The target is an HMA domain-containing protein from Betaproteobacteria.

Target sequence: MPPTHAPSTTPRPSAASIQHITLERDCQGCTSILRLELPRGGPAMAHQIGKARHRTADSSASAPLPAAEFEALAQALVAAGFFSMADVYQDESLADGAWATVTVRHAGGTHSVFRREDAGPEALKALEAALDALQARLHFVPVQR

Starting minibinder sequence: SKKEIKKLKKELKKLKKELKKLYEKLKKEKAKNGKASSKAKAKFAAALAKFILVFGILKKYIDDPEVIKELIEFQDKMYEAAQQ

In silico complex, binder last:
């Protein structure tokens, strides 16, 4: 068994260590879950995940993901303090409405942050808005099959 | 759209001004209290994340290389400050 001299195990993920970014959006009354997946190196994937209650079919689309777009998001995640955010932001009195989950995988692990309605830090809302805007800019083409 | 680029340029100018003010506030709080408040740090983090994202979009639409260099140097300085 080789010895290890690691003096601290406090993870502080760098932008370069970020490998995958996911945004999921859902709501009361939505017929599907919307998921945007951004792997480092692309392609970006946009999924519509149908809910059995509504009999909505699954669909997927892909787009090239420019490296500069991913790097800006990775830097913004670190700058925002994403990895120090709580797992959940919500007002317990609200059971319906809309919610979003941002999940980031990095070399040291995975961190997910759930946010309902207007709860949560301004920085997290800005990151989500940037992900929406990126999705709107990318040139998605349906995935066959 | 072309209209969106002009809007984003205005946003970037606002964010740069806001970041300068927040940066000085962090330094002042550090000098007085040994560390900056959680509220000041949160505002700085949000503004910096927005700046990074807006500049990332705009970088290819700014023709003047001196302007690009200045904004990169500014972003780097703010990014380093955020990690302390």
């Amino acid at each position: 068994m080789p010895p290890t001299h690691a003096p601290s195990t406090t993870p502080r993920p760098s932008a370069a260590s970020i490998q995958h970014i996911t945004l999921e959006r859902d709501c009361q009354g939505c017929t599907s879950i919307l998921r945007l997946e951004l792997p480092r190196g692309g392609p970006a994937m946009a999924h519509q995940i149908g809910k059995a209650r509504h009999r909505t079919a699954d669909s997927s689309a892909s787009a090239p993901l420019p490296a500069a777009e991913f790097e800006a998001l990775a830097q913004a995640l670190v700058a925002a303090g994403f990895f120090s955010m709580a797992d959940v932001y919500q007002d317990e009195s609200l059971a319906d409405g809309a919610w979003a989950t941002v999940t980031v995988r990095h070399a040291g692990g995975t961190h997910s942050v759930f946010r309902r309605e207007d709860a949560g830090p301004e920085a997290l809302k800005a990151l989500e808005a940037a992900l929406d805007a990126l999705q709107a800019r990318l040139h998605f083409v349906p995935v066959q099959r | 759209s072309k209209k969106e680029i002009k809007k984003l340029k205005k946003e970037l100018k606002k964010l740069k001004k806001e970041l300068k003010k927040l940066y000085e506030k962090l330094k002042k709080e550090k000098a007085k209290n040994g560390k900056a408040s959680s509220k000041a740090k949160a505002k700085f983090a949000a503004a910096l994340a927005k700046f990074i994202l807006v500049f990332g979009i705009l970088k290819k639409y700014i023709d003047d290389p001196e302007v690009i260099k200045e904004l990169i140097e500014f972003q780097d300085k703010m990014y380093e400050a955020a990690q302390q």

All structures and binding effects described here are computed, not measured.

## Trial 1: position 45

The first mutation puts glutamine in place of Ala45, which sits on the binder's second helix against the target's Ala80. Our calculations indicate that it strongly favors complex formation. Gln45 keeps that contact and reaches target Ala79 too, so the longer side chain probably helps by covering more surface. This becomes the working design.

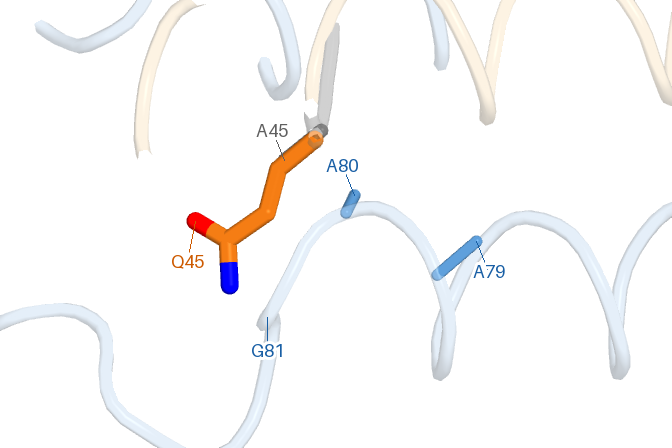
Glutamine (orange) in place of Ala45 (gray), with target Ala79, Ala80 and Gly81 (blue). Here and below, any dashes link polar atoms that lie close in one sampled model; the discussion ignores those that don't recur across predictions.

## Trial 2: positions 42 and 56

Threonine goes in place of Ala42 and serine in place of Gly56, second-helix residues with no lasting target contact. With these mutations, predicted affinity is about preserved. Thr42 finds no partner and Ser56 only grazes target Ala72, which seems to add little. The working design stays.

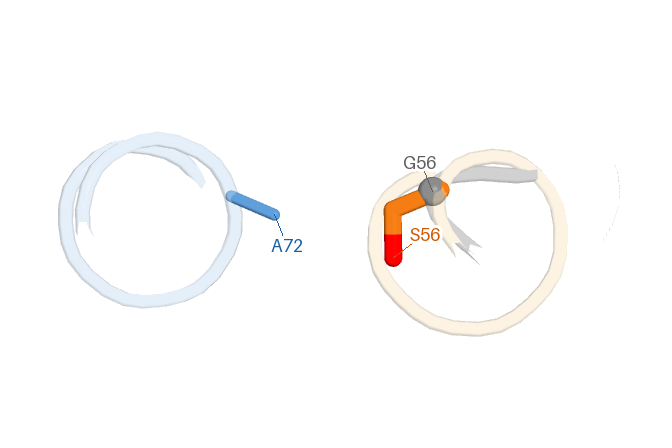
Serine in place of Gly56, beside target Ala72.

## Trial 3: position 42

Now threonine in place of Ala42, which has no steady partner, is tried alone. There is reason to expect weaker binding, and the mutation is dropped. Thr42 again fails to engage the target, so the contacts do not explain the loss.

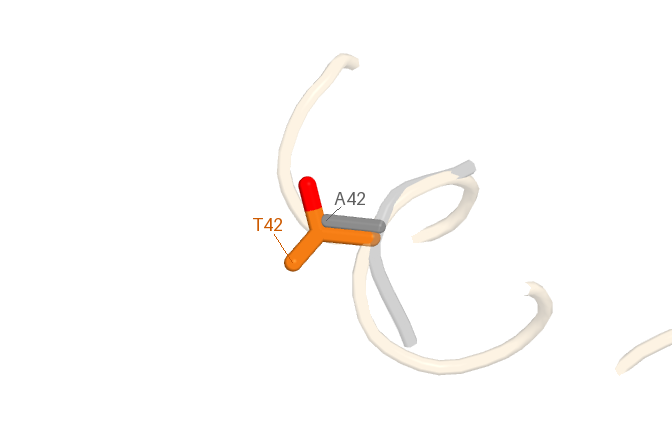
Threonine in place of Ala42, with no target residue near enough to draw.

## Trial 4: positions 52 and 53

Further along the second helix, we have tyrosine in place of Ile52 and methionine in place of Leu53. The isoleucine lies against target Ala72, Gln75 and Ala76, the leucine against target Leu73, Ala76 and Ala130. For this variant, predicted association is strongly disfavored relative to the working design. No reliable bound arrangement emerges. This close-fitting patch may lack room for a ring, though either mutation could be responsible.

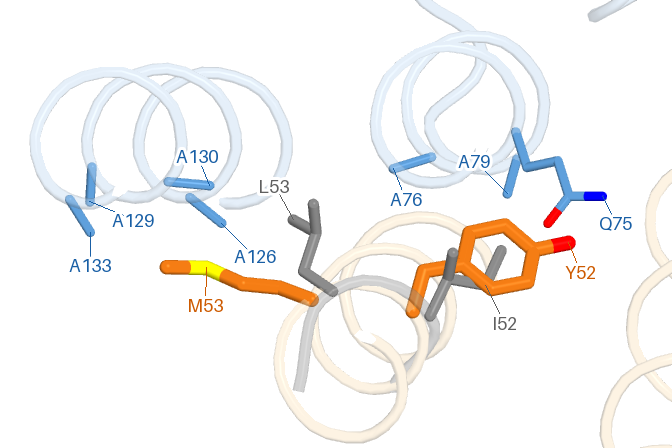
Tyrosine in place of Ile52 and methionine in place of Leu53, overlaid on the earlier pose near target Gln75, Ala76 and Ala130.

## Trial 5: positions 49 and 50

Tyrosines go in place of Ala49, which touches target Ala80, and Lys50, which meets target Ala126 and forms a salt bridge with target Glu122. Our calculations indicate that the pair strongly disfavors complex formation. The binder cannot be placed with confidence, plausibly because bulky rings in the middle of its second helix hold the surfaces apart.

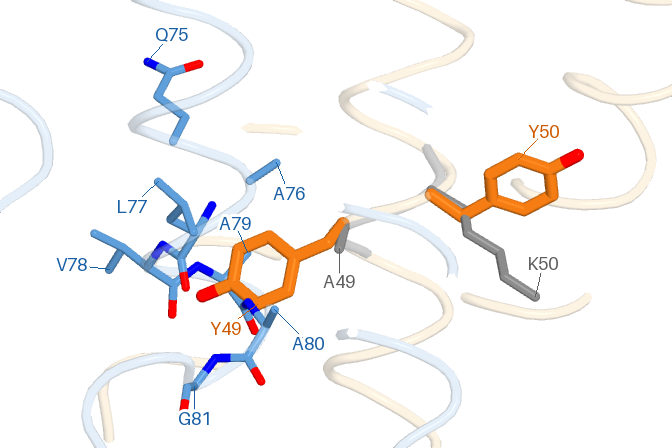
Tyrosines in place of Ala49 and Lys50, overlaid on the earlier pose near target Ala76, Ala79 and Ala80.

## Trial 6: positions 46 and 49

Here glutamate is in place of Ala46, which touches target Glu122 and Ala123, and proline in place of Ala49, which touches target Ala80. Where these mutations are made, computed affinity falls sharply. There is no dependable complex to inspect, but both are suspect: proline disrupts helical hydrogen bonding, and glutamate would face a like charge.

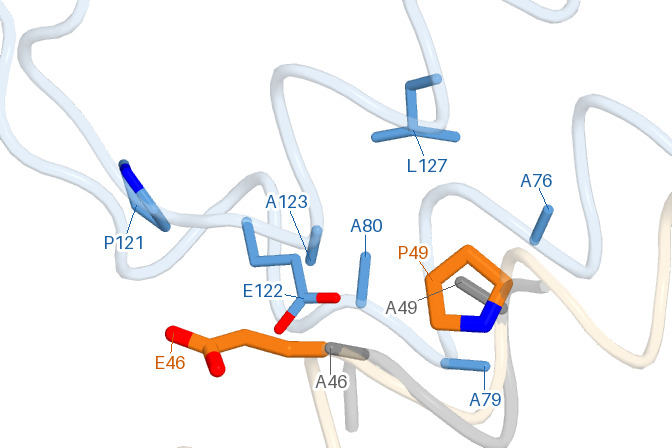
Glutamate in place of Ala46 and proline in place of Ala49, overlaid on the earlier pose near target Ala80, Glu122 and Ala123.

## Trial 7: positions 48 and 75

Isoleucines go in place of Leu48, which rests on target Ala79, and the binder's third-helix Gln75, which hydrogen-bonds to the target's own Gln75. There is reason to expect much weaker binding. The bound geometry is uncertain. Isoleucine cannot make that hydrogen bond, and its branching near the backbone may fit poorly at 48, but these effects cannot be separated.

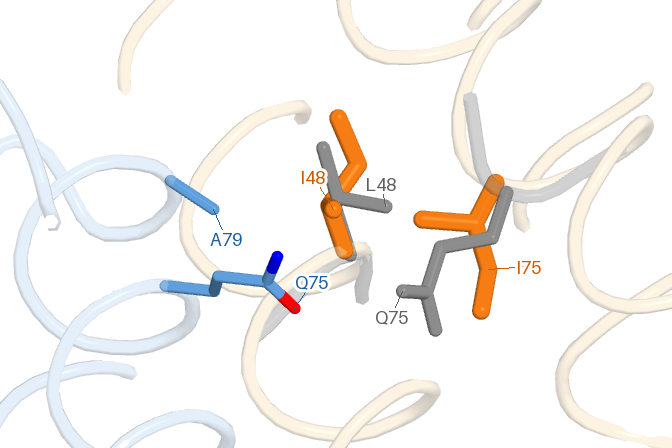
Isoleucines in place of Leu48 and binder Gln75, overlaid on the earlier pose near target Gln75 and Ala79.

## Trial 8: positions 49 and 53

Next come valine in place of Ala49, which touches target Ala80, and isoleucine in place of Leu53, which touches target Leu73, Ala76 and Ala130. For the binder carrying both, predicted association is favored over the working design. Ile53 keeps leucine's partners, while Val49 adds target Ala76, Ala126 and Leu127, although binder Lys50 loses its salt bridge. Valine plausibly fills a hydrophobic gap between the target's helices, but neither mutation is tested alone. Both are carried forward.

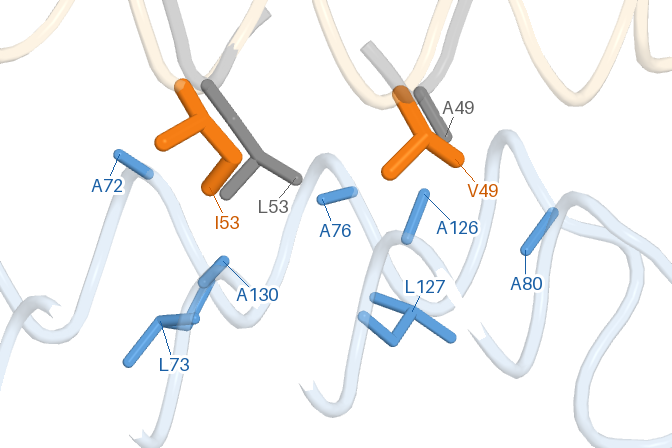
Valine in place of Ala49 and isoleucine in place of Leu53, among target Leu73, Ala76, Ala80, Leu127 and Ala130.

## Trial 9: position 45

Alanine returns in place of Gln45, which now leans on target Ala80. Our calculations indicate that this disfavors complex formation. Ala45 only brushes target Ala79, Ala80 and Ala123, supporting the idea that this position needs reach. Glutamine stays.

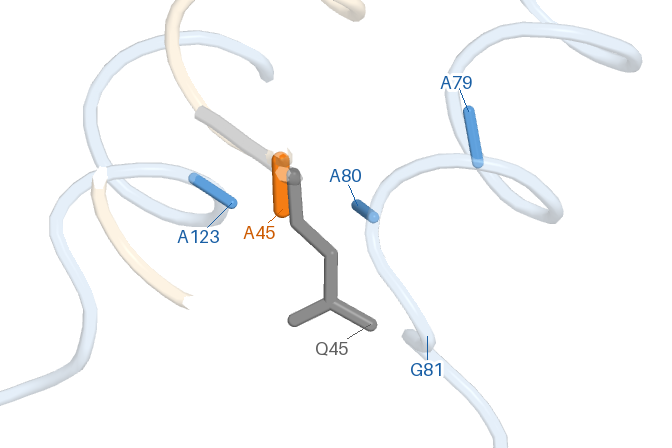
Alanine in place of Gln45, near target Ala79, Ala80 and Ala123.

## Trial 10: position 48

Aspartate goes in place of Leu48, which covers target Ala79. With this mutation, predicted affinity drops steeply. Asp48 hardly reaches that alanine, and on the binder's third helix Tyr79 loses target Gln75 and Ala79 while Gln83 loses target Val78. A short, charged side chain probably suits this nonpolar spot badly, and leucine may also support the neighboring packing.

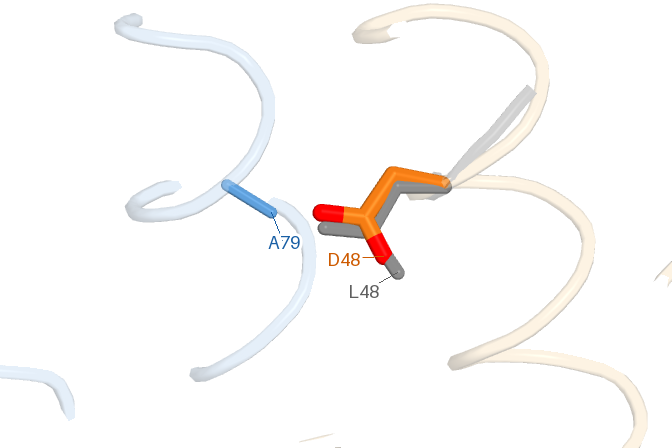
Aspartate in place of Leu48, beside target Ala79.

## Trial 11: positions 46 and 50

We have tyrosine in place of Ala46, which touches target Glu122 and Ala123, and tryptophan in place of Lys50, which touches target Ala126. Binding is expected to be weaker. Tyr46 meets target Glu122 and Ala126, and Trp50 target Ala126 and Ala129. Both rings find partners, so contacts alone do not account for the decline.

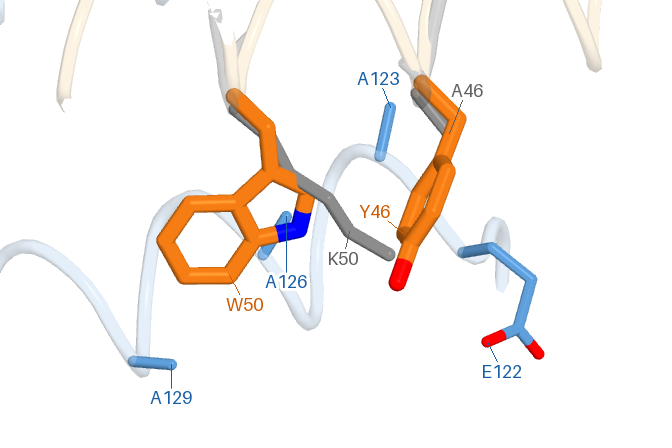
Tyrosine in place of Ala46 and tryptophan in place of Lys50, near target Glu122, Ala126 and Ala129.

## Trial 12: positions 46 and 53

Aspartate goes in place of Ala46, beside target Glu122 and Ala123, and leucine in place of Ile53, against target Leu73, Ala76 and Ala130. For this binder, modelled association is strongly disfavored relative to the working design. Leu53 keeps the same partners, but Asp46 makes only glancing contact, and binder Gln45 leaves target Ala80. Repulsion from target Glu122 is a likely contributor, though aspartate is not tested separately.

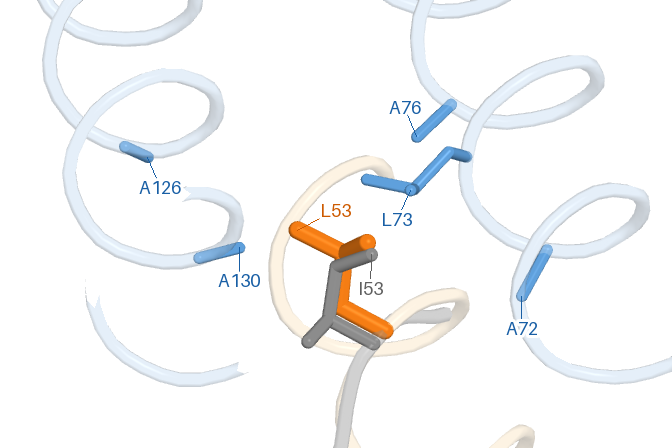
Leucine in place of Ile53, among target Leu73, Ala76 and Ala130.

## Trial 13: positions 52 and 83

Valine goes in place of Ile52, which spans target Ala72, Gln75 and Ala76. Aspartate goes in place of Gln83, which touches target Val78 and hydrogen-bonds through its backbone to target Arg12. Our calculations indicate that together they strongly disfavor complex formation. Val52 loses target Ala72, and binder Tyr79 loses target Val78. Asp83 gains a salt bridge to target Arg12, apparently too little to offset the lost packing.

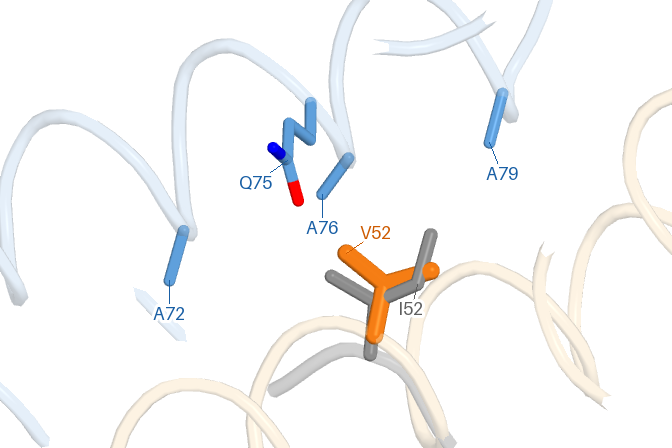
Valine in place of Ile52, near target Ala72, Gln75 and Ala76.

## Trial 14: positions 46 and 82

Leucine goes in place of Ala46, next to target Glu122 and Ala123, and phenylalanine in place of third-helix Ala82, which skims target Ala79. Where both are made, predicted affinity is roughly preserved. Leu46 rests on target Glu122, and Phe82 still only skims the target. Binder Gln45 gains hydrogen bonds to the target backbone while Val49 and Ile53 lose some packing, perhaps an even trade. Neither mutation is kept.

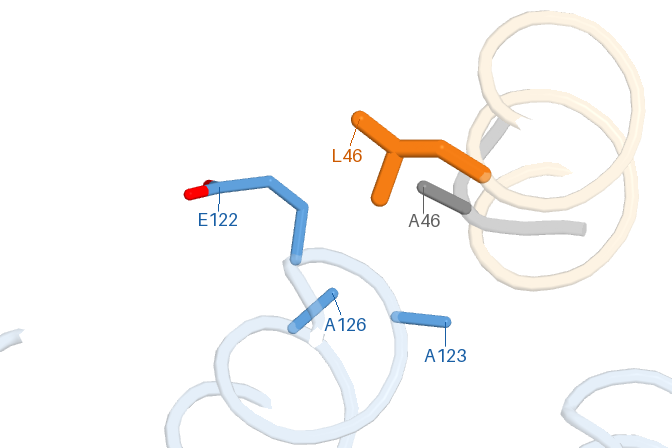
Leucine in place of Ala46, near target Glu122, Ala123 and Ala126.

## Trial 15: positions 52 and 82

Valine in place of Ile52, the partner of target Ala72, Gln75 and Ala76, now comes with lysine in place of Ala82, which grazes target Ala79. There is reason to expect much weaker binding. Lys82 settles against that alanine, but Val52 again misses target Ala72. Both variants with Val52 fare badly, suggesting that isoleucine's extra carbon matters, although neither isolates it.

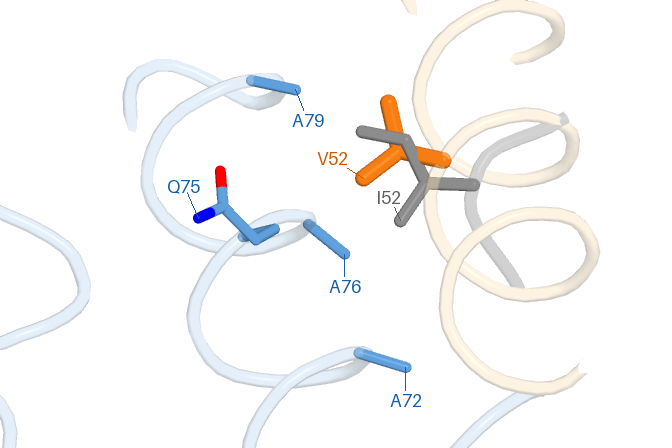
Valine in place of Ile52, with target Ala72, Gln75, Ala76 and Ala79.

## Trial 16: positions 46 and 82

Phenylalanine goes in place of Ala46, against target Glu122 and Ala123, and isoleucine in place of Ala82, at the edge of target Ala79. For this pair, computed association is disfavored relative to the working design. Phe46 meets target Glu122 and Ala126, Ile82 remains marginal, and binder Val49 and Lys50 both lose target Ala126. A ring at 46 may crowd its neighbors, which would also fit the tyrosine result.

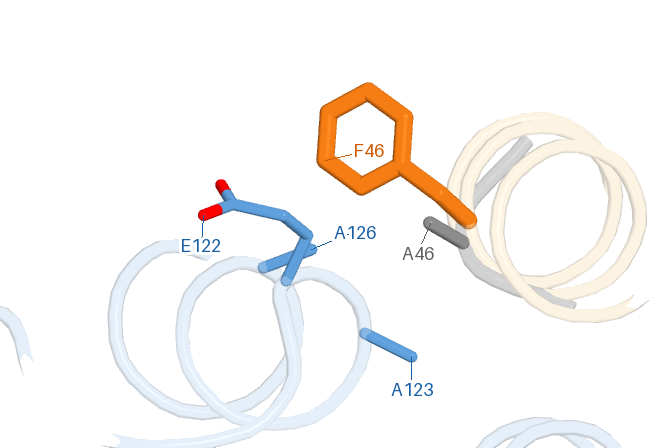
Phenylalanine in place of Ala46, near target Glu122, Ala123 and Ala126.

## Trial 17: positions 16 and 42

Tyrosine goes in place of first-helix Lys16, and threonine in place of Ala42. Neither old residue steadily touches the target. Our calculations indicate that the pair favors complex formation, and both join the working design. Tyr16 stays out of the interface, while Thr42 now lies against target Pro121 and Glu122 and hydrogen-bonds to the backbone of target Glu122 and Ala123. Its hydroxyl may cap the start of that helix. Yet threonine alone was unfavorable earlier, so any benefit may depend on Tyr16 or on the intervening mutations at 49 and 53.

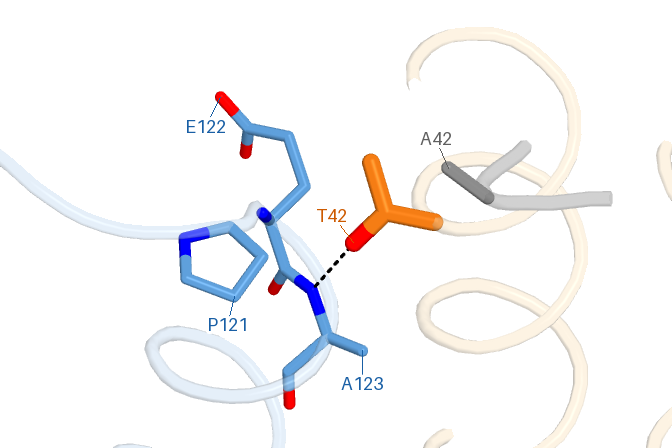
Threonine in place of Ala42, beside target Pro121, Glu122 and Ala123.

## Trial 18: positions 45 and 53

Asparagine goes in place of Gln45, which covers target Ala79 and Ala80, and alanine in place of Ile53, now against target Ala72, Leu73 and Ala130. With these mutations, predicted affinity falls sharply. Both new side chains make only faint contact, and binder Thr42 loses its hydrogen bonds to the target. Shortening both probably leaves the interface underfilled.

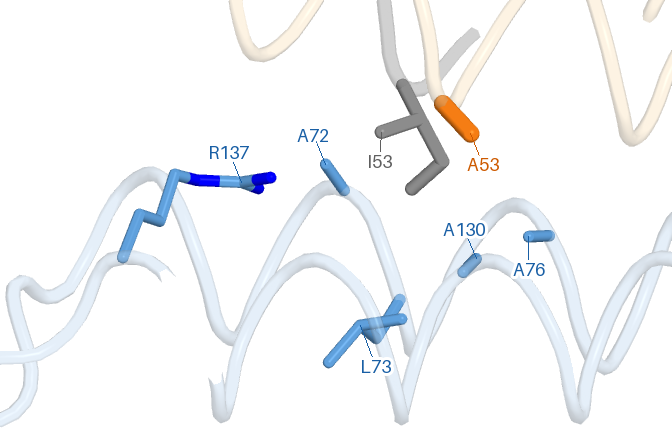
Alanine in place of Ile53, near target Ala72, Leu73 and Ala130.

## Trial 19: positions 82 and 83

Valines go in place of Ala82 and Gln83, which touch target Ala79 and Val78 respectively. There is reason to expect much weaker binding. Val82 keeps its partner, Val83 merely brushes target Arg12 and Val78, and binder Thr42 again loses its hydrogen bonds. Adjacent valines, being poor helix formers, may unsettle the binder's end and shift how it sits.

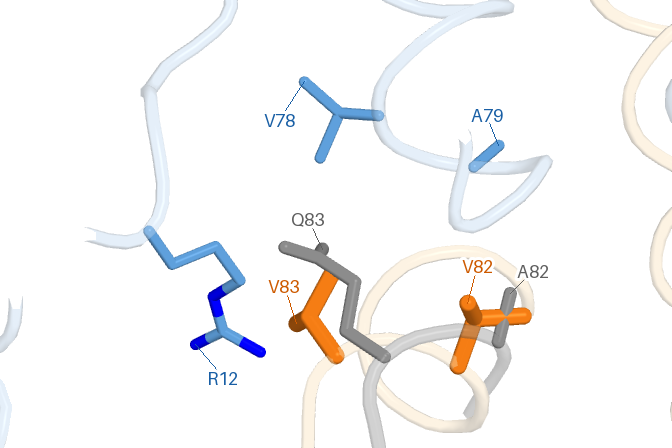
Valines in place of Ala82 and Gln83, near target Arg12, Val78 and Ala79.

## The resulting design

The best design overall comes from trial 17 and carries Tyr16, Thr42, Gln45, Val49 and Ile53. It is predicted to bind far better than the starting design, with a confidently modelled interface.

Final sequence: SKKEIKKLKKELKKLYKELKKLYEKLKKEKAKNGKASSKAKTKFQAALVKFIIVFGILKKYIDDPEVIKELIEFQDKMYEAAQQ

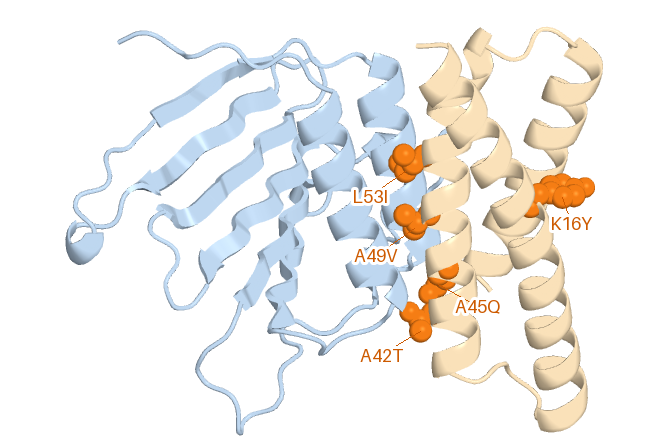
The whole final complex, with the target pale blue, the binder pale orange and the mutated side chains as orange spheres.

## What this target wants

The predictions favor a binder helix that lays medium-sized aliphatic side chains against the target's alanine-rich helices. At the center, binder Val49 sits among target Ala76, Ala80, Ala126 and Leu127. Around it, binder Leu48 covers target Ala79, Ile52 meets target Ala72 and Gln75, Ile53 meets target Ala72, Leu73 and Ala130, and Ile57, never varied, rests on target Arg137.

Toward the edges, they favor glutamine's reach at binder position 45 and, in the final sequence context, threonine at 42 bonding to the target backbone. Alanine suffices at 46, where leucine also appears tolerated. On the binder's third helix, the unvaried Tyr79, Ala82 and Gln83 cover the patch around target Val78 and Ala79.

The predictions disfavor aspartate at binder position 48 and alanine at 45. On the less direct evidence of paired mutations, they also argue against aromatic rings at 46, 49, 50 or 52, acidic residues facing target Glu122, proline within the binding helix, shorter side chains at 52 or 53, and valine or aspartate at 83.